Mutating a Minibinder Against a Bacillus DUF4274 Protein

The surface that the binder covers is made of helices and loops, with aromatic and aliphatic side chains lying among polar and charged ones. It belongs to the target, a DUF4274 domain-containing protein from an unclassified Bacillus, and the sequence shown may be just one domain. The binder has 66 residues.

Target sequence: MDKSEVSLLKHFLYDDEKDKAKQYLTKTTDSLFLHYFAMNYNWDQGFDLPSVILENKACDFGTGLCMFHSSDGIRLLISPEEVSQSSLEGWKVFVNKVAQKLIDEGFVLKNISYEPDITKVQRYKLRKSKIPDILIEPSPGERVQVLMI

Starting binder: MEEEILRELEEILRSVLRRYPNLTEDQAVRAARGKAWRIKRRFGIDLDPEEVERALRRIYRRIKRE

Predicted structure:
Amino acid sequence: MDKSEVSLLKHFLYDDEKDKAKQYLTKTTDSLFLHYFAMNYNWDQGFDLPSVILENKACDFGTGLCMFHSSDGIRLLISPEEVSQSSLEGWKVFVNKVAQKLIDEGFVLKNISYEPDITKVQRYKLRKSKIPDILIEPSPGERVQVLMI
Amino acid sequence: MEEEILRELEEILRSVLRRYPNLTEDQAVRAARGKAWRIKRRFGIDLDPEEVERALRRIYRRIKRE
Repeated sequence: MDKSEVSLLKHFLYDDEKDKAKQYLTKTTDSLFLHYFAMNYNWDQGFDLPSVILENKACDFGTGLCMFHSSDGIRLLISPEEVSQSSLEGWKVFVNKVAQKLIDEGFVLKNISYEPDITKVQRYKLRKSKIPDILIEPSPGERVQVLMI
Repeated sequence: MEEEILRELEEILRSVLRRYPNLTEDQAVRAARGKAWRIKRRFGIDLDPEEVERALRRIYRRIKRE
């Protein structure tokens, strides 16, 4: 990403410009921008912007996998009763949507590789719990440059 | 801050650093804060963001001395 794109990313992530961020994320065709936004997103801010990313045709499979894991999606699949009622609807809607799109391979693009942040032991236990491999294995594509802002 | 919460914060930060071992303290703390919302959800506790940040910085510095 160039310097102006990094500045724009920081602005949308940190400067409380939700409406402008939503407009940009809806219209952009830049898969890497969407991916870096997802990588740096603070999930305290809810699921509206992640949903916008998920619905964008430029959203890569690896970006969907990143958001599934970053939103604690595995927990919804194995222990849904541990969540507070105040956040339940938005979280369940988002996680079910991204998980289904991943399982159905509904993403047009598979160019950005994401490796789920789980240990070998965790992956083994998830397989025994019949969690589909597509949700817990690295996604196809190329690894991107680390950009944590 | 309770020990269970500190353990969860450490698990989050170690996970971040396992994936991205060369992050600076600011980068690692910011990444870990983005995932700390899970603690509020799991334990029903409203965490002070400044207290979380101070704890994460202490944990980061401890990890880097290992």

Nothing here is measured: the structures are predicted, and each effect on binding is a computed judgment of the modelled interface. Every step mutates the reference, meaning the best design so far, and is compared with it. The starting binder is the first reference, and all mutations are in the binder.

Step 1. Problem: What does Y20R do in the loop after helix 1? Solution: It is computed to be unfavorable. The tyrosine rests against target M39, V146 and M148, whereas the arginine variant cannot be placed reliably on the target. A charged, flexible side chain probably suits this nonpolar patch poorly.

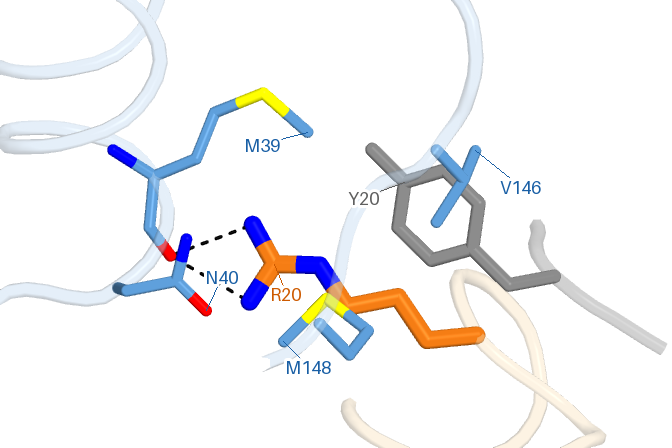
Y20R near target M39, V146 and M148, with the old side chain gray, the new one orange and target residues blue. Throughout, dashed lines are the polar contacts of just the one model drawn; the text counts only contacts that most of the models share.

Step 2. Problem: How does L23V, in the same loop, fare? Solution: The computed effect is neutral, and the reference stays. Valine touches target M148 as leucine does, and binder R41 picks up contact with target L88. A smaller nonpolar residue seems sufficient here.

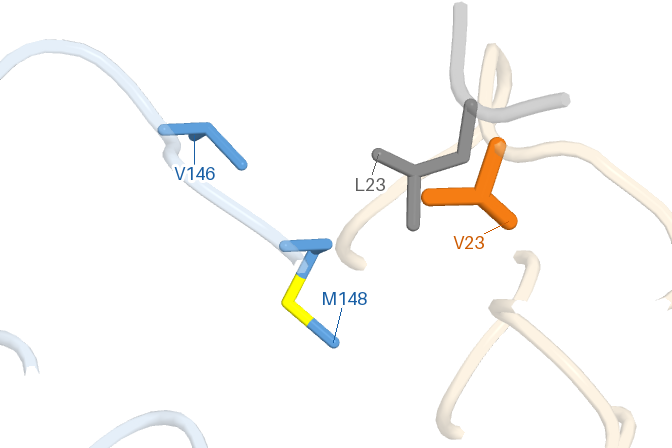
L23V beside target V146 and M148.

Step 3. Problem: What follows from R18K + K35P, in helices 1 and 2 respectively? Solution: The pair is computed to be unfavorable. In the reference, R18 forms a salt bridge with target D117, which K35 only grazes. The variant has no dependable docked arrangement. Lysine may pair less well, or proline may disrupt the helix, but the effects cannot be separated.

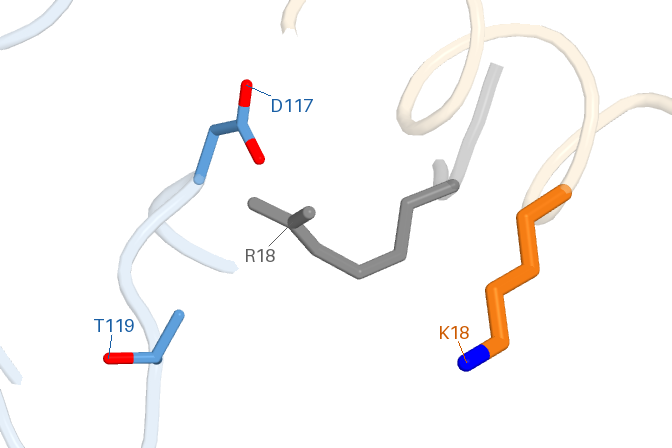
R18K with target D117 and T119.

Step 4. Problem: What happens when R38E reverses a charge in helix 2? Solution: The prediction is essentially unchanged, so R38 stays. Both side chains lie against target D72, although glutamate puts one negative charge near another. The contacts do not explain why this is tolerated.

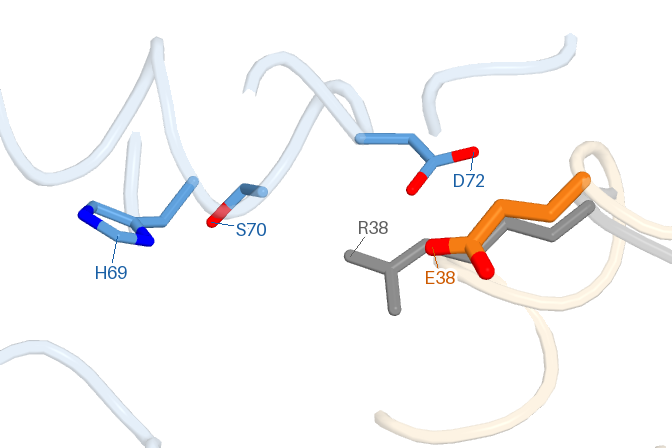
R38E near target H69, S70 and D72.

Step 5. Problem: How does R30T affect helix 2's hold on the target? Solution: It is computed to be neutral and is not kept. Arginine leans on target Y14 and I149 and hydrogen-bonds to the I149 backbone, while threonine hardly reaches either. These contacts apparently contribute little.

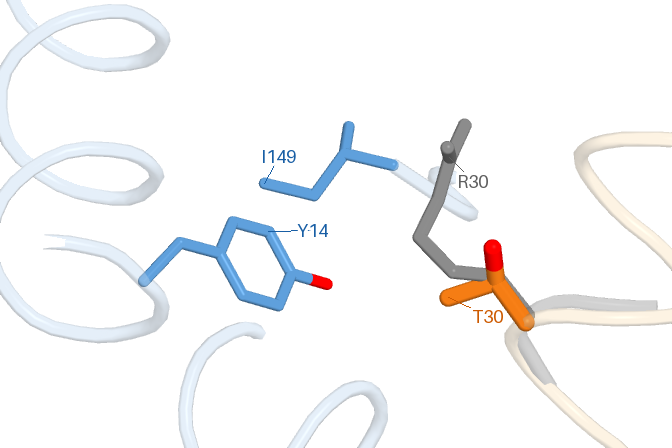
R30T with target Y14 and I149.

Step 6. Problem: What comes of R19Q + K35Q, one in each of the first two helices? Solution: Together they are computed to be strongly favorable, and both enter the reference. R19 lies against target Y114 and D117 and hydrogen-bonds to the E115 backbone; Q19 keeps the D117 contact. Position 35 trades a glancing touch on target D117 for one on S70, and binder R41 shifts from target V83 to L88. Shedding positive charge may help, but the contacts offer no clear cause, and neither mutation can be credited alone.

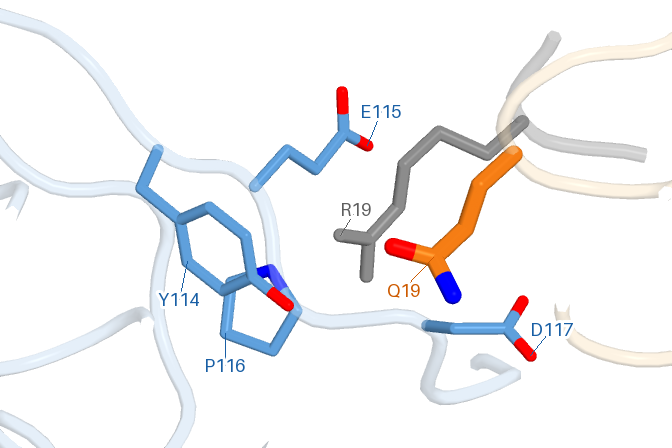
R19Q beside target Y114, E115, P116 and D117.

Step 7. Problem: What is the effect of R18K + R42Y? Solution: The combination is computed to be strongly unfavorable. R18 in helix 1 makes its salt bridge with target D117, and R42 in helix 2 lies against target R75 despite their like charges. The variant finds no convincing position. R18K also features in step 3, which casts suspicion on it without isolating it.

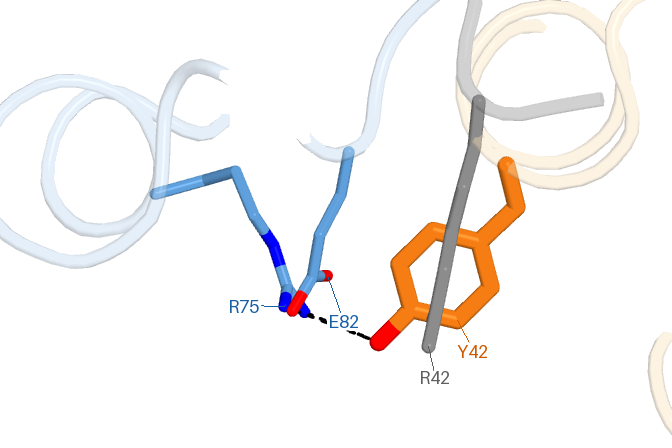
R42Y near target R75 and E82.

Step 8. Problem: How does an aromatic ring, introduced by R38Y, fare in helix 2? Solution: This mutation is computed to be highly unfavorable. Arginine sits against target D72, but with tyrosine the binder's placement becomes uncertain. Since glutamate is tolerated, the trouble is more likely a rigid, bulky ring than the lost positive charge.

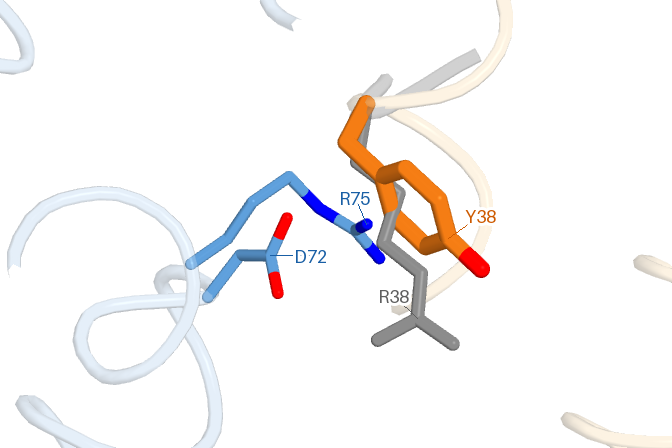
R38Y with target D72 and R75.

Step 9. Problem: What does Y20V do to the loop's grip? Solution: The computed effect is strongly unfavorable. Tyrosine spans target M39, V146 and M148, and the valine variant yields no trustworthy complex. Being nonpolar is evidently not enough; valine may be too short to cover the patch.

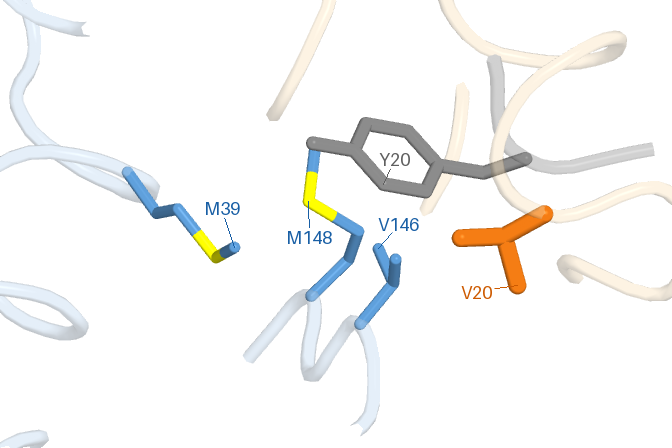
Y20V facing target M39, V146 and M148.

Step 10. Problem: And a larger ring at that position, Y20W? Solution: It is computed to be strongly unfavorable. Tryptophan still touches target M39, V146 and M148, so the contacts leave the loss unexplained. Together with the arginine and valine results, this suggests a need for tyrosine's particular shape or its hydroxyl.

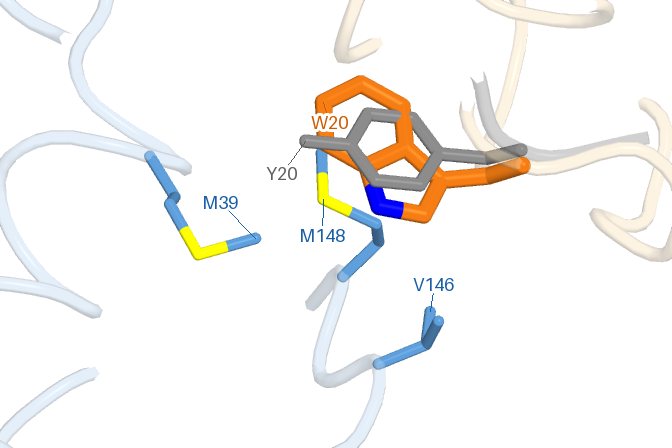
Y20W against target M39, V146 and M148.

Step 11. Problem: How do S15K + R41M, in helices 1 and 2, compare with the reference? Solution: They are computed to be very unfavorable. K15 touches target D117 but lacks serine's hydrogen bond to it. M41 keeps target W91 and adds a backbone hydrogen bond with S84, giving up arginine's salt bridge to D72, its contact with L88 and its nearness to R75. Binder R38 gains a hydrogen bond to the target H69 backbone, while binder Y20 and R42 lose their packing with target M39 and R75 respectively. Either mutation could be responsible.

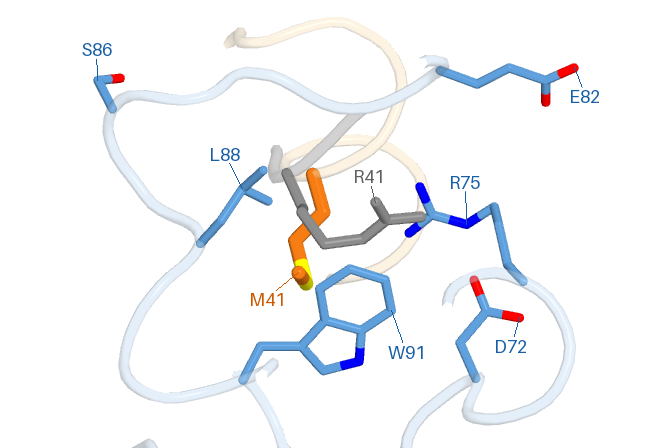
R41M among target D72, R75, E82, L88 and W91.

Step 12. Problem: What results from W37I in helix 2? Solution: It is computed to be strongly favorable and joins the reference. Tryptophan touches target W43, D44, F47, S71, D72 and W91, while isoleucine touches only W43 and D44. Binder E8 gains a salt bridge with target R75, which binder R38 now approaches and binder R42 no longer packs against. Binder R41 hydrogen-bonds to the target S71 backbone. The smaller side chain may let the helix settle better, despite touching less.

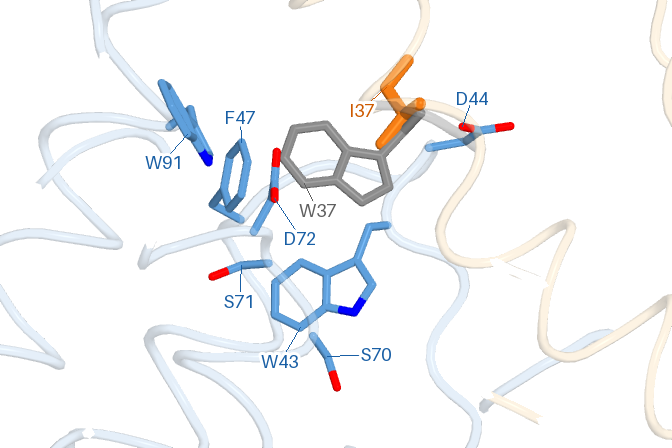
W37I amid target W43, D44, F47, S71, D72 and W91.

Step 13. Problem: What does Q35Y do in helix 2? Solution: Its computed effect is highly unfavorable. Glutamine just brushes target S70, and the tyrosine variant has no credible docking. A position that contributes little contact may still lack room for a ring.

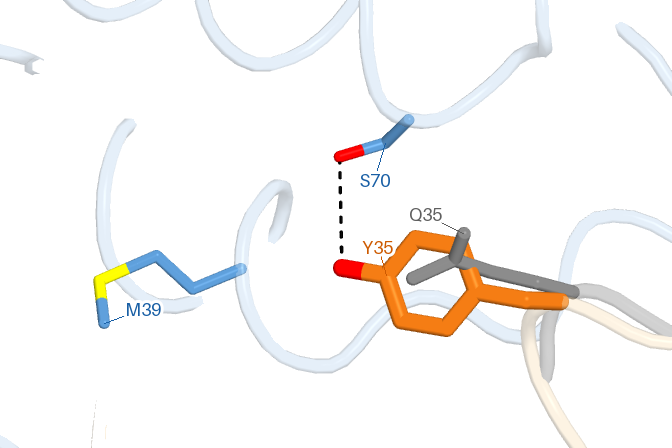
Q35Y near target M39 and S70.

Step 14. Problem: What happens when R42A trims a side chain in helix 2? Solution: The change is computed to be strongly unfavorable. R42 sits near the like-charged target R75, so removing it might seem helpful, yet the alanine variant cannot be positioned with confidence. The contacts do not reveal what arginine supplies.

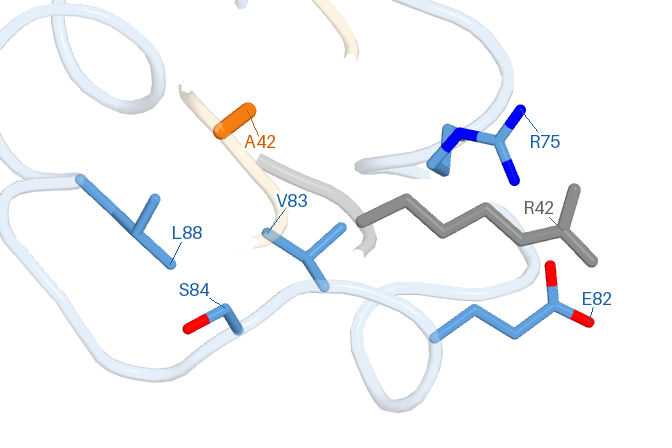
R42A laid onto the reference's pose, with target R75, E82, V83 and S84.

Step 15. Problem: What about the opposite charge there, R42E? Solution: This is computed to be very unfavorable. Glutamate could in principle pair with target R75, which arginine lies near, but no reliable complex emerges. With alanine and the tyrosine-containing pair also losing, something specific to arginine may matter, perhaps its long reach combined with positive charge on a largely acidic surface.

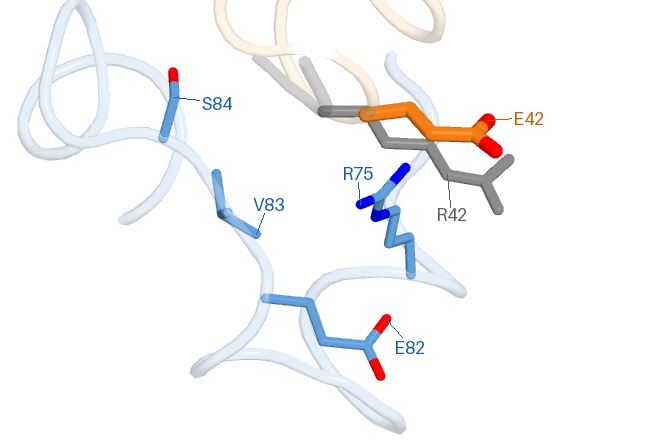
R42E near target R75, E82, V83 and S84.

Step 16. Problem: How does Q19V fare in helix 1? Solution: It is computed to be strongly unfavorable. In the current reference, Q19 hydrogen-bonds to target Y114 and rests on D117; with valine, the binder's position is unresolved. Valine lacks the reach and polar tip shared by glutamine and the original arginine, and it suits helices less well, either of which could matter.

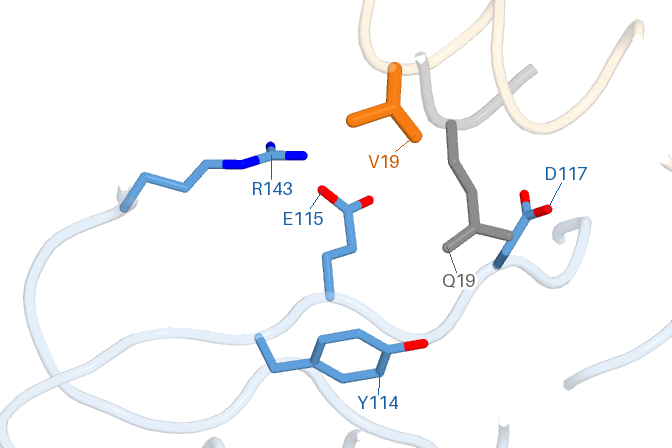
Q19V with target Y114, E115 and D117.

Step 17. Problem: What does I37P do within helix 2? Solution: The computed result is strongly unfavorable. Proline retains contact with target W43 and D44, and binder R41 even gains a salt bridge with target D72. The contacts do not account for the loss, but proline lacks a backbone NH and plausibly strains the helix.

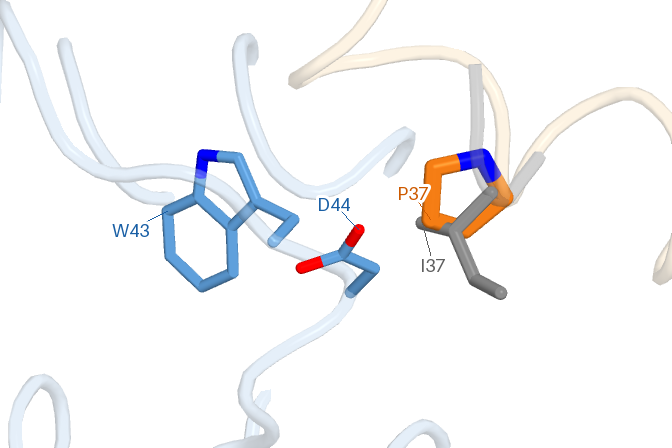
I37P beside target W43 and D44.

Step 18. Problem: What is the effect of R41I in helix 2? Solution: It is computed to be favorable and is carried into the reference. Isoleucine gives up arginine's hydrogen bond to the target S71 backbone and its L88 contact. It keeps W91, adds V83 and extends the backbone hydrogen bonding to S84. Binder R33 gains a salt bridge with target D44, the binder K40 backbone bonds to target S84, and binder I37 moves from target D44 to F47. Binder R38 loses a salt bridge to target D72. A compact, branched nonpolar residue seems to suit V83 and W91; methionine, tried only alongside S15K, remains hard to judge.

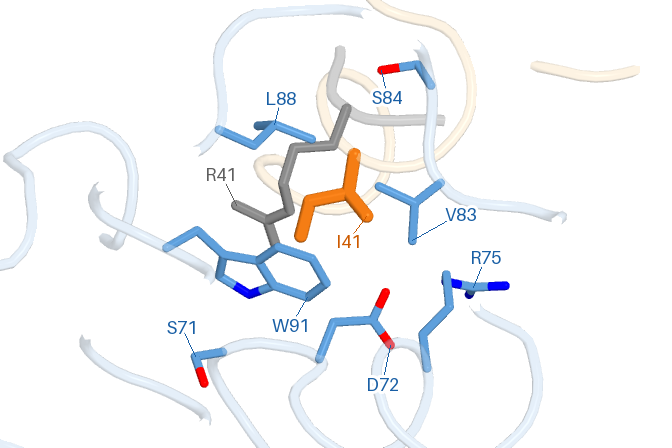
R41I among target S71, V83, S84, L88 and W91.

Step 19. Problem: How does S15N in helix 1 compare? Solution: It is computed to be unfavorable. Serine hydrogen-bonds to target D117, whereas asparagine scarcely touches it, and binder Q19 loses its hydrogen bond to target Y114. Lysine also fails to make serine's bond in step 11, so a short hydroxyl side chain probably fits best among those tried.

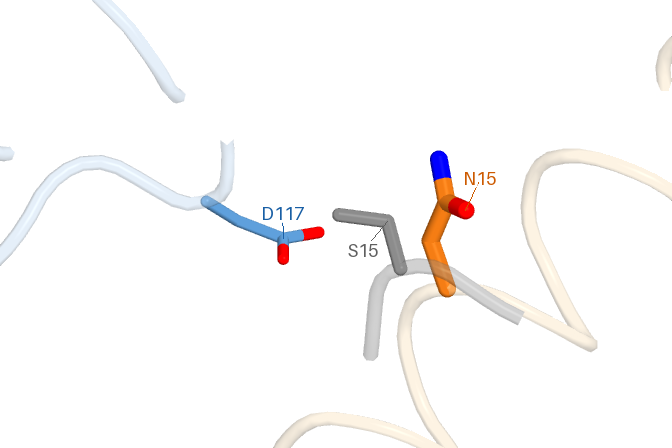
S15N next to target D117.

The best design overall comes from step 18 and carries R19Q + K35Q + W37I + R41I. Its interface is modelled with confidence and is computed to be far more favorable than the starting one.

Final binder: MEEEILRELEEILRSVLRQYPNLTEDQAVRAARGQAIRIKIRFGIDLDPEEVERALRRIYRRIKRE

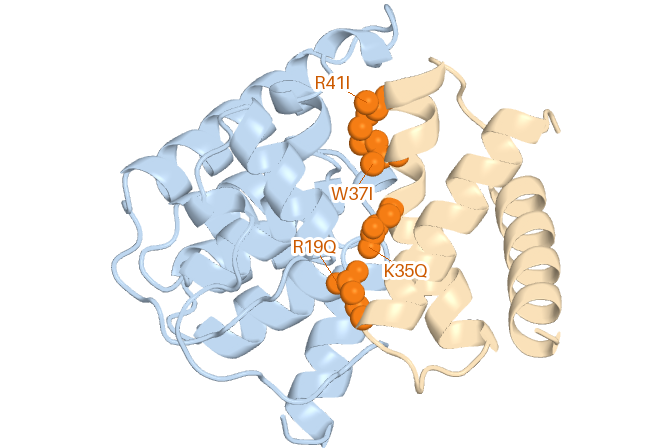
The whole final complex, with the target pale blue, the binder pale orange and the side chains that differ from the start as orange spheres.

The predictions favor a binder that meets this target in three areas. Around target Y114 and D117, they favor polar side chains from helix 1: serine at 15, glutamine at 19 and probably arginine at 18. Over target V146 and M148, they favor tyrosine at 20, with either leucine or valine at 23. Along helix 2, they favor isoleucine at 37 against target W43 and F47, and isoleucine at 41 against target V83 and W91, with the binder backbone hydrogen-bonding to target S84.

Around these areas, the predicted preference is for arginine at 42, even beside target R75, and for glutamine at 35, though its benefit is never separated from that of Q19. Salt bridges from binder E8 and R33 to target R75 and D44 accompany the gains but are not tested directly. Position 30 accepts threonine, and position 38 accepts either charge.

The predictions argue against arginine, valine or tryptophan at 20, tyrosine at 35 or 38, proline in helix 2, valine at 19, asparagine at 15, and alanine or glutamate at 42. They also discourage adding bulk simply to touch more of the target, since position 37 is computed to do much better with isoleucine than with tryptophan.